Mutating a nanobody against PRTRC system protein C

Target, PRTRC system protein C from Chloroflexota: MTDQTPNRVFKIGSVRIVEDASLAGKTPQEVQKLLAPLYPQIENATIREHTDEASGVTEITYHAAPGRKG

Starting nanobody: QVQLQESGGGLVQAGGSLRLSCAASGNISNILIMGWYRQAPGKEREFVAGISFLGMLIYADSVKGRFTISRDNAKNTVYLQMNSLKPEDTAVYYCAVFARPSPGGSSVTIYWGQGTQVTVSS

The site on the target combined strand residues (Val9 and Val15 to Val18) with a largely hydrophobic helical patch (Leu34, Leu35, Pro37, Leu38 and Pro40) and the adjoining loop residue Tyr39. The nanobody's CDR3 paired with the strand through backbone hydrogen bonds, while framework and CDR side chains gathered around target Leu38.

Every structure and outcome here was computed, and nothing was measured at the bench. Residues are numbered sequentially along each chain, without an antibody scheme. All mutations were in the binder, and each round was compared with its parent, the best design up to that point.

Round 1. Ser107Tyr replaced a CDR3 serine that only grazed target Arg16 and Val18. It was predicted to improve binding and was carried forward. The tyrosine packed against both residues and reached target Val9, so its ring probably covered strand surface that serine was too small to use.

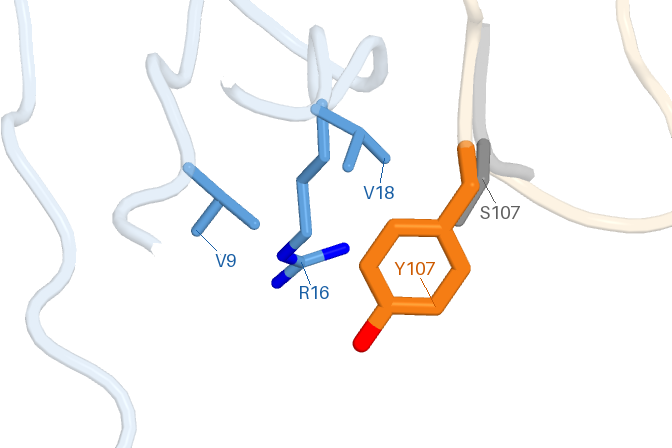
Ser107Tyr beside target Val9, Arg16 and Val18, with the old side chain gray, the new one orange and target residues blue. The close-ups each come from a single predicted structure, whose polar contacts are dashed; a bond that most other predictions lack is treated as absent in the text.

Round 2. Ile58Val + Phe98Leu shrank two side chains: Ile58 in CDR2 had rested on target Leu38, and Phe98 in CDR3 on target Ile17, Leu35, Leu38 and Tyr39. The pair was predicted to impair binding and was dropped. Val58 merely brushed target Pro37, Leu98 kept only Tyr39, and binder Tyr107 lost target Val9. Reduced hydrophobic packing was the likely cost, though neither mutation was isolated.

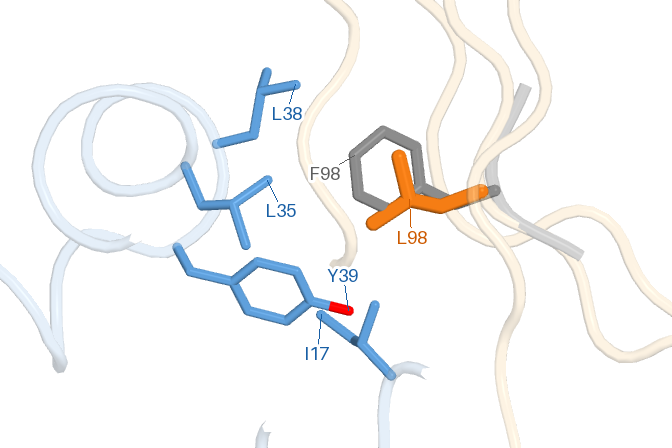
Phe98Leu among target Ile17, Leu35, Leu38 and Tyr39.

Round 3. Tyr107His + Val108Pro changed the tyrosine lying on target Val9, Arg16 and Val18, and a valine that packed against target Val15 and Ile17 while its backbone hydrogen-bonded to those of Arg16 and Val18. Binding was predicted to be severely impaired, and the parent stayed. The variant could not be placed reliably on the target. Proline lacks a backbone NH and may have broken the strand pairing, but the histidine could also have contributed.

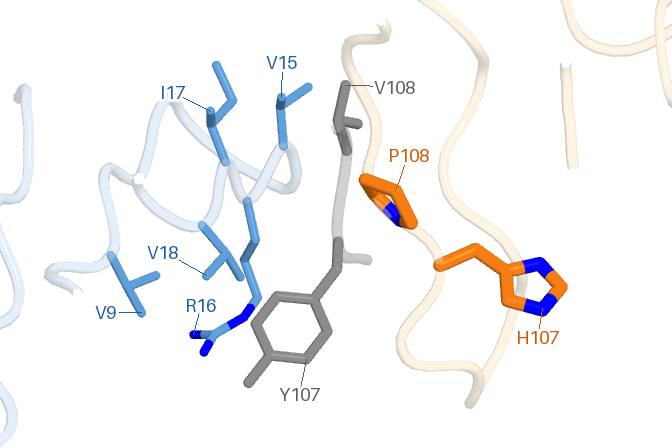
Tyr107His + Val108Pro with target Val9 and Val15 to Val18.

Round 4. Phe98Tyr + Val108Ala added a hydroxyl to the ring among target Ile17, Leu35, Leu38 and Tyr39, and trimmed the valine on target Val15 and Ile17. This was predicted to impair binding greatly and was discarded. No trustworthy complex emerged. A polar group in a greasy site, thinner packing on the strand, or both could have been responsible.

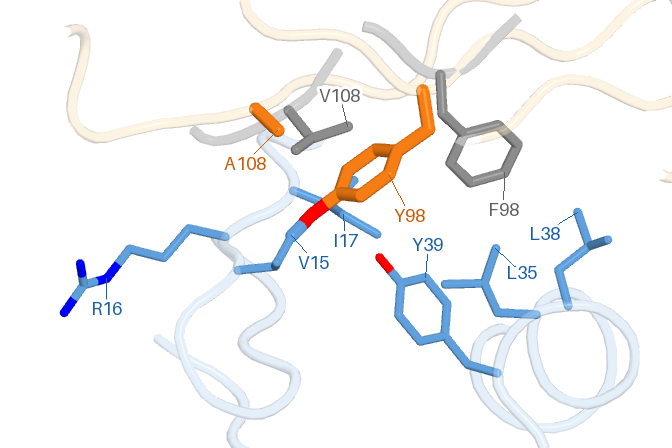
Phe98Tyr + Val108Ala with target Val15 to Ile17, Leu35, Leu38 and Tyr39.

Round 5. Ile33Val + Ile110Ala shortened a CDR1 residue touching target Leu38 and Tyr39 and a CDR3 residue touching target Ile17. The parent was retained, as the pair was predicted to impair binding sharply. The binder's position became uncertain, perhaps because nonpolar bulk had been removed from both halves of the interface at once.

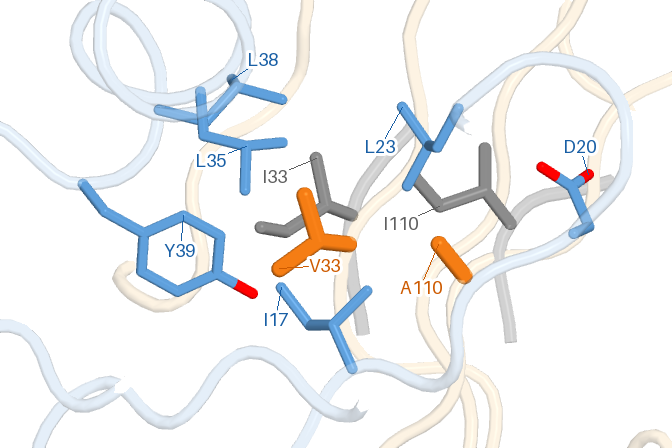
Ile33Val + Ile110Ala with target Ile17, Asp20, Leu23, Leu35, Leu38 and Tyr39.

Round 6. Phe98Glu + Val108Trp exchanged the ring spanning target Ile17 and the helical patch for an acid, and the valine on target Val15 and Ile17 for a bulky aromatic. Predicted binding was heavily impaired, so neither was kept. With no dependable structure to inspect, a buried charge and crowding at the strand were both plausible causes.

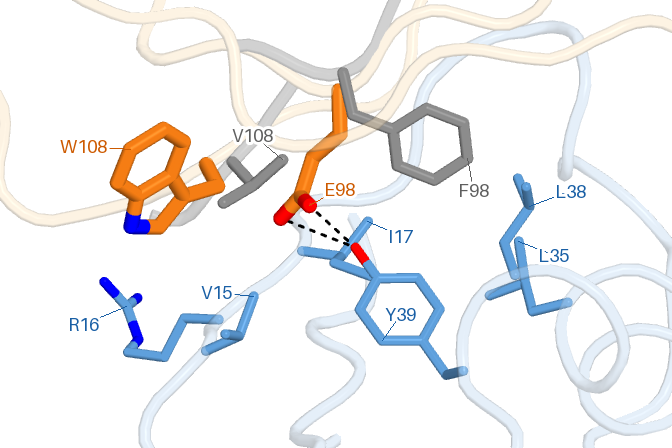
Phe98Glu + Val108Trp with target Val15 to Ile17, Leu35, Leu38 and Tyr39.

Round 7. Phe98Tyr + Tyr107Phe added a hydroxyl to the ring facing target Ile17, Leu35, Leu38 and Tyr39, and removed one from the ring on target Val9, Arg16 and Val18. The swap was predicted to impair binding severely and was rejected. It yielded no credible arrangement of the chains. Both designs containing Tyr98 had now fared badly, hinting that its hydroxyl was hard to bury, although it was never tested alone.

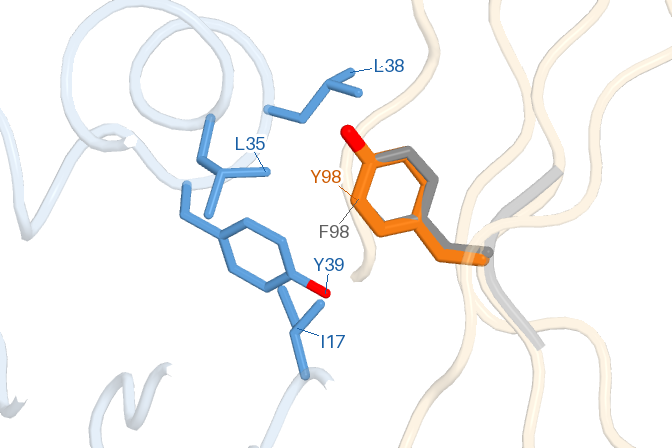
Phe98Tyr among target Ile17, Leu35, Leu38 and Tyr39.

Round 8. Ser106Pro altered a CDR3 serine that held target Arg16 through a backbone-to-backbone hydrogen bond and a second hydrogen bond. Predicted binding was essentially unchanged, and the parent stood. Proline kept only the backbone bond, which its carbonyl could still accept, suggesting that the other was dispensable.

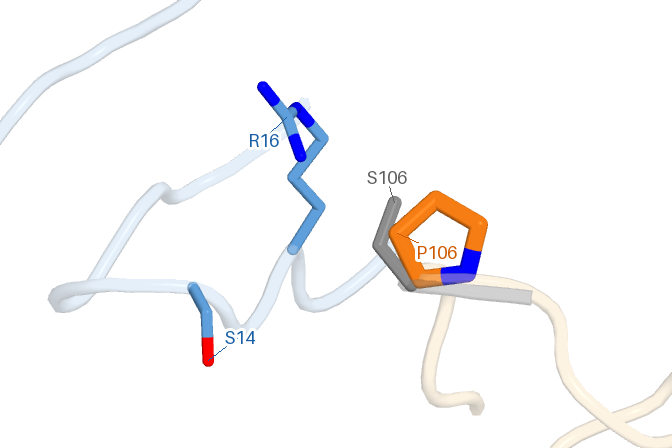
Ser106Pro beside target Ser14 and Arg16.

Round 9. Tyr107Glu + Thr109Gly + Ile110Phe changed three CDR3 residues: the tyrosine covering target Val9, Arg16 and Val18, a threonine skimming Val18, and the isoleucine on target Ile17. Together they were predicted to impair binding greatly and were abandoned. The complex was too uncertain to read. Loss of the ring at 107, a floppier backbone at 109 or crowding at 110 might each have mattered.

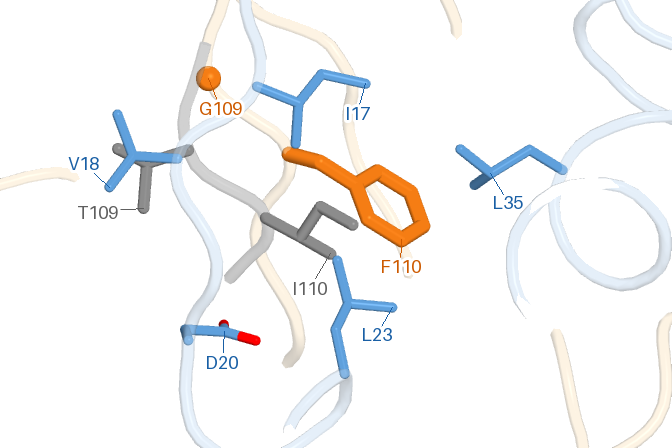
Thr109Gly + Ile110Phe with target Ile17, Val18, Asp20, Leu23 and Leu35.

Round 10. Ser52Tyr + Ile58Arg + Ser106Pro replaced a CDR2 serine with no stable target contact, the isoleucine on target Leu38, and the serine bonded to target Arg16. The trio was predicted to improve binding and became the parent. Tyr52 packed against Leu38 and hydrogen-bonded to its backbone, Arg58 lightly touched target Pro37 and Pro40, and Pro106 kept the backbone bond to Arg16. Since Ser106Pro alone had been neutral, the gain probably came from CDR2, though the shares of Tyr52 and Arg58 were not separated.

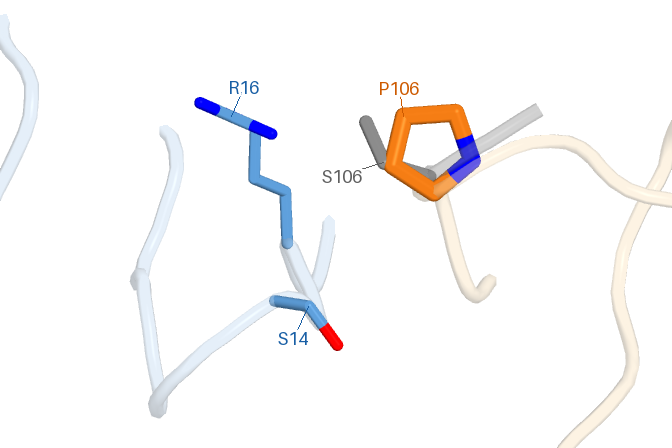
Ser106Pro beside target Ser14 and Arg16.

Round 11. Phe53Ser + Arg58Ser + Val108Ile changed a CDR2 residue without lasting target contact, the arginine near target Pro37 and Pro40, and the strand-pairing valine on target Val15 and Ile17. The combination was predicted to impair binding and was set aside. Ser53 stayed clear of the target, Ser58 grazed only Pro37, and Ile108 kept all of valine's contacts. These small differences did not readily explain the loss.

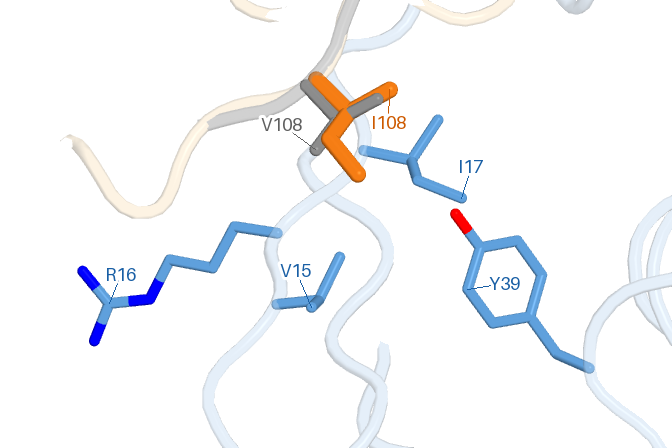
Val108Ile with target Val15, Arg16, Ile17 and Tyr39.

Round 12. Phe53Ser alone removed the CDR2 ring that had no persistent partner on the target. It left predicted binding about the same and was not adopted. Serine found no partner either. The previous round's loss therefore seemed to involve position 58 or 108.

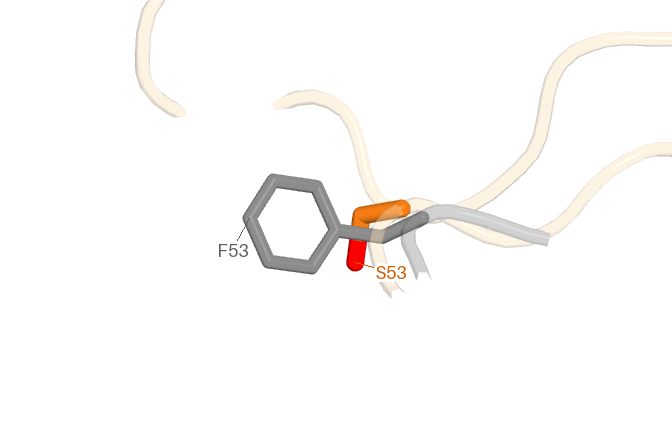
Phe53Ser, with no target residue near enough to draw.

Round 13. Ile33Leu + Tyr52Phe + Val108Pro altered the isoleucine on target Leu38 and Tyr39, the tyrosine bonded to the Leu38 backbone, and the valine paired with target Arg16 and Val18. The prediction was for drastically impaired binding, and the parent remained. No reliable placement was found. As in round 3, proline may have disrupted strand pairing, although the missing hydroxyl at 52 and altered branching at 33 were also suspects.

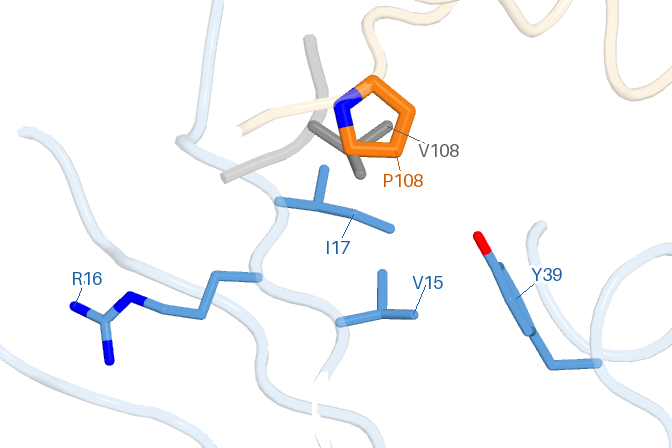
Val108Pro with target Val15, Arg16, Ile17 and Tyr39.

Round 14. Phe98Ile replaced the ring that, in this parent, lay against target Leu35, Leu38 and Tyr39. The mutation was predicted to impair binding and was not kept. Ile98 reached only Tyr39, and a new salt bridge between binder Glu44 and target Lys33 did not make up the difference. Like leucine earlier, isoleucine apparently could not span the patch.

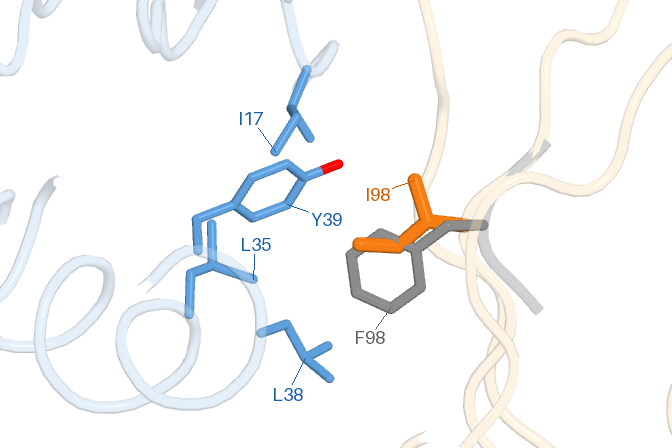
Phe98Ile among target Ile17, Leu35, Leu38 and Tyr39.

Round 15. Gly50Ser + Tyr52Trp enlarged two CDR2 residues at target Leu38, a glycine that just touched it and the tyrosine that packed against it and bonded to its backbone. Binding was predicted to be impaired, leaving the parent in place. Ser50 still only grazed Leu38, while Trp52 kept the packing without the hydrogen bond. Binder Ile33 lost target Tyr39 and binder Tyr37 lost Leu38; binder Arg45 and Trp112 gained target Leu34, and binder Glu44 formed a salt bridge with target Lys33. The added bulk may have shifted the nanobody along the helix.

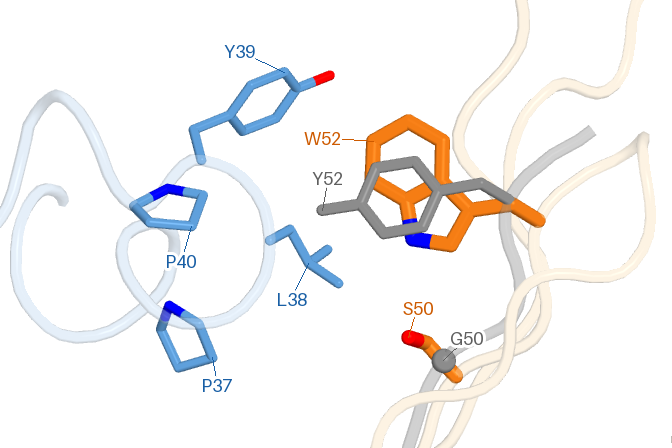
Gly50Ser + Tyr52Trp beside target Pro37 to Pro40.

Round 16. Pro101Leu + Thr109Glu changed two CDR3 residues that lacked consistent target contacts in this parent. The pair was predicted to improve binding and was carried forward. Glu109 packed against target Val18, Leu101 brushed it, and binder Pro106 now packed against target Arg16. Fuller coverage of the strand was the likely benefit, since the glutamate formed no salt bridge, but neither mutation could be credited alone.

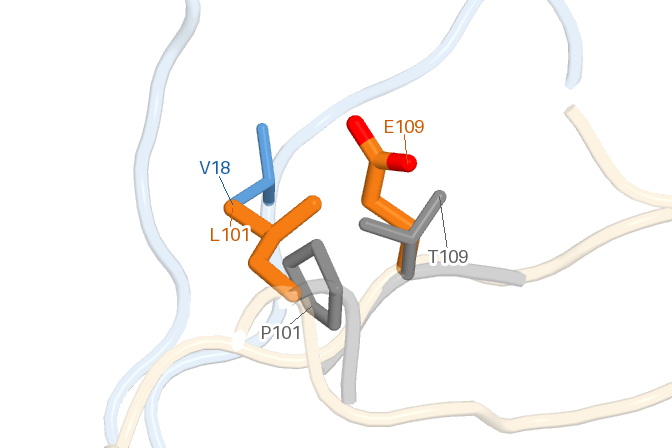
Pro101Leu + Thr109Glu beside target Val18.

Round 17. Met34Arg + Val108Ile replaced a CDR1 methionine with no regular target contact and the strand-pairing valine on target Val15 and Ile17. Predicted binding hardly moved, and the parent was kept. Arg34 did not engage the target, and Ile108 preserved the packing and backbone bonds, although binder Pro106 lost its packing on target Arg16. Isoleucine thus seemed tolerated at 108, pointing tentatively to Arg58Ser as the liability in round 11.

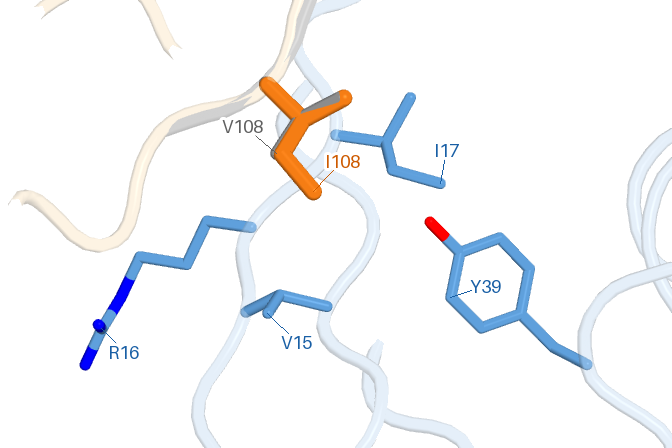
Val108Ile with target Val15, Arg16, Ile17 and Tyr39.

The best design came from round 16 and carried Ser52Tyr + Ile58Arg + Pro101Leu + Ser106Pro + Ser107Tyr + Thr109Glu. Together these were predicted to improve binding greatly over the start, with moderate confidence in the modelled interface.

Final nanobody: QVQLQESGGGLVQAGGSLRLSCAASGNISNILIMGWYRQAPGKEREFVAGIYFLGMLRYADSVKGRFTISRDNAKNTVYLQMNSLKPEDTAVYYCAVFARLSPGGPYVEIYWGQGTQVTVSS

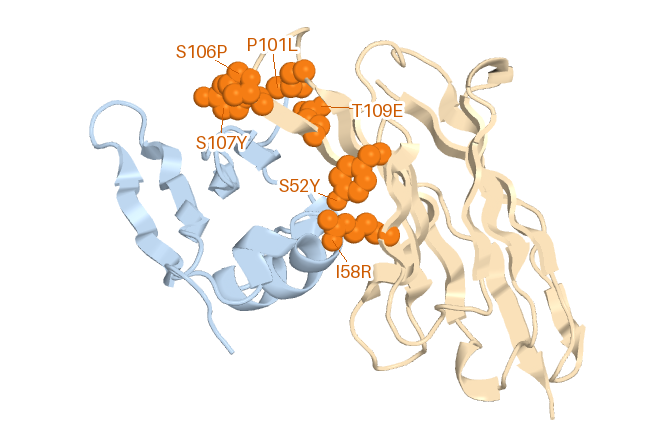
The final complex, with the target pale blue, the binder pale orange and side chains that differ from the start as orange spheres.

Overall, the predictions favored a binder that held both the target's strand and its helical patch. Along the strand, they favored valine or isoleucine at binder position 108, with its backbone free to pair with target Arg16 and Val18. Beside it, Tyr107 gave the only gain traced to a single mutation, and Ile110 covered target Ile17. Binder Leu101 and Glu109 helped as a pair near Val18, and position 106 accepted serine or proline.

At the helical patch, the predictions favored binder Phe98 for its broad nonpolar ring, and Tyr52, bonded to the target Leu38 backbone, together with Arg58, which finally rested on target Pro40. Binder Ile33 and the unmutated framework residues Tyr37 and Phe47 completed the cluster around Leu38. The clearest thing to avoid was a smaller aliphatic side chain at 98. On evidence from combined mutations only, the predictions also disfavored polar groups at 98, proline, alanine or tryptophan at 108, and replacement of binder Ile33, Tyr52, Tyr107 or Ile110.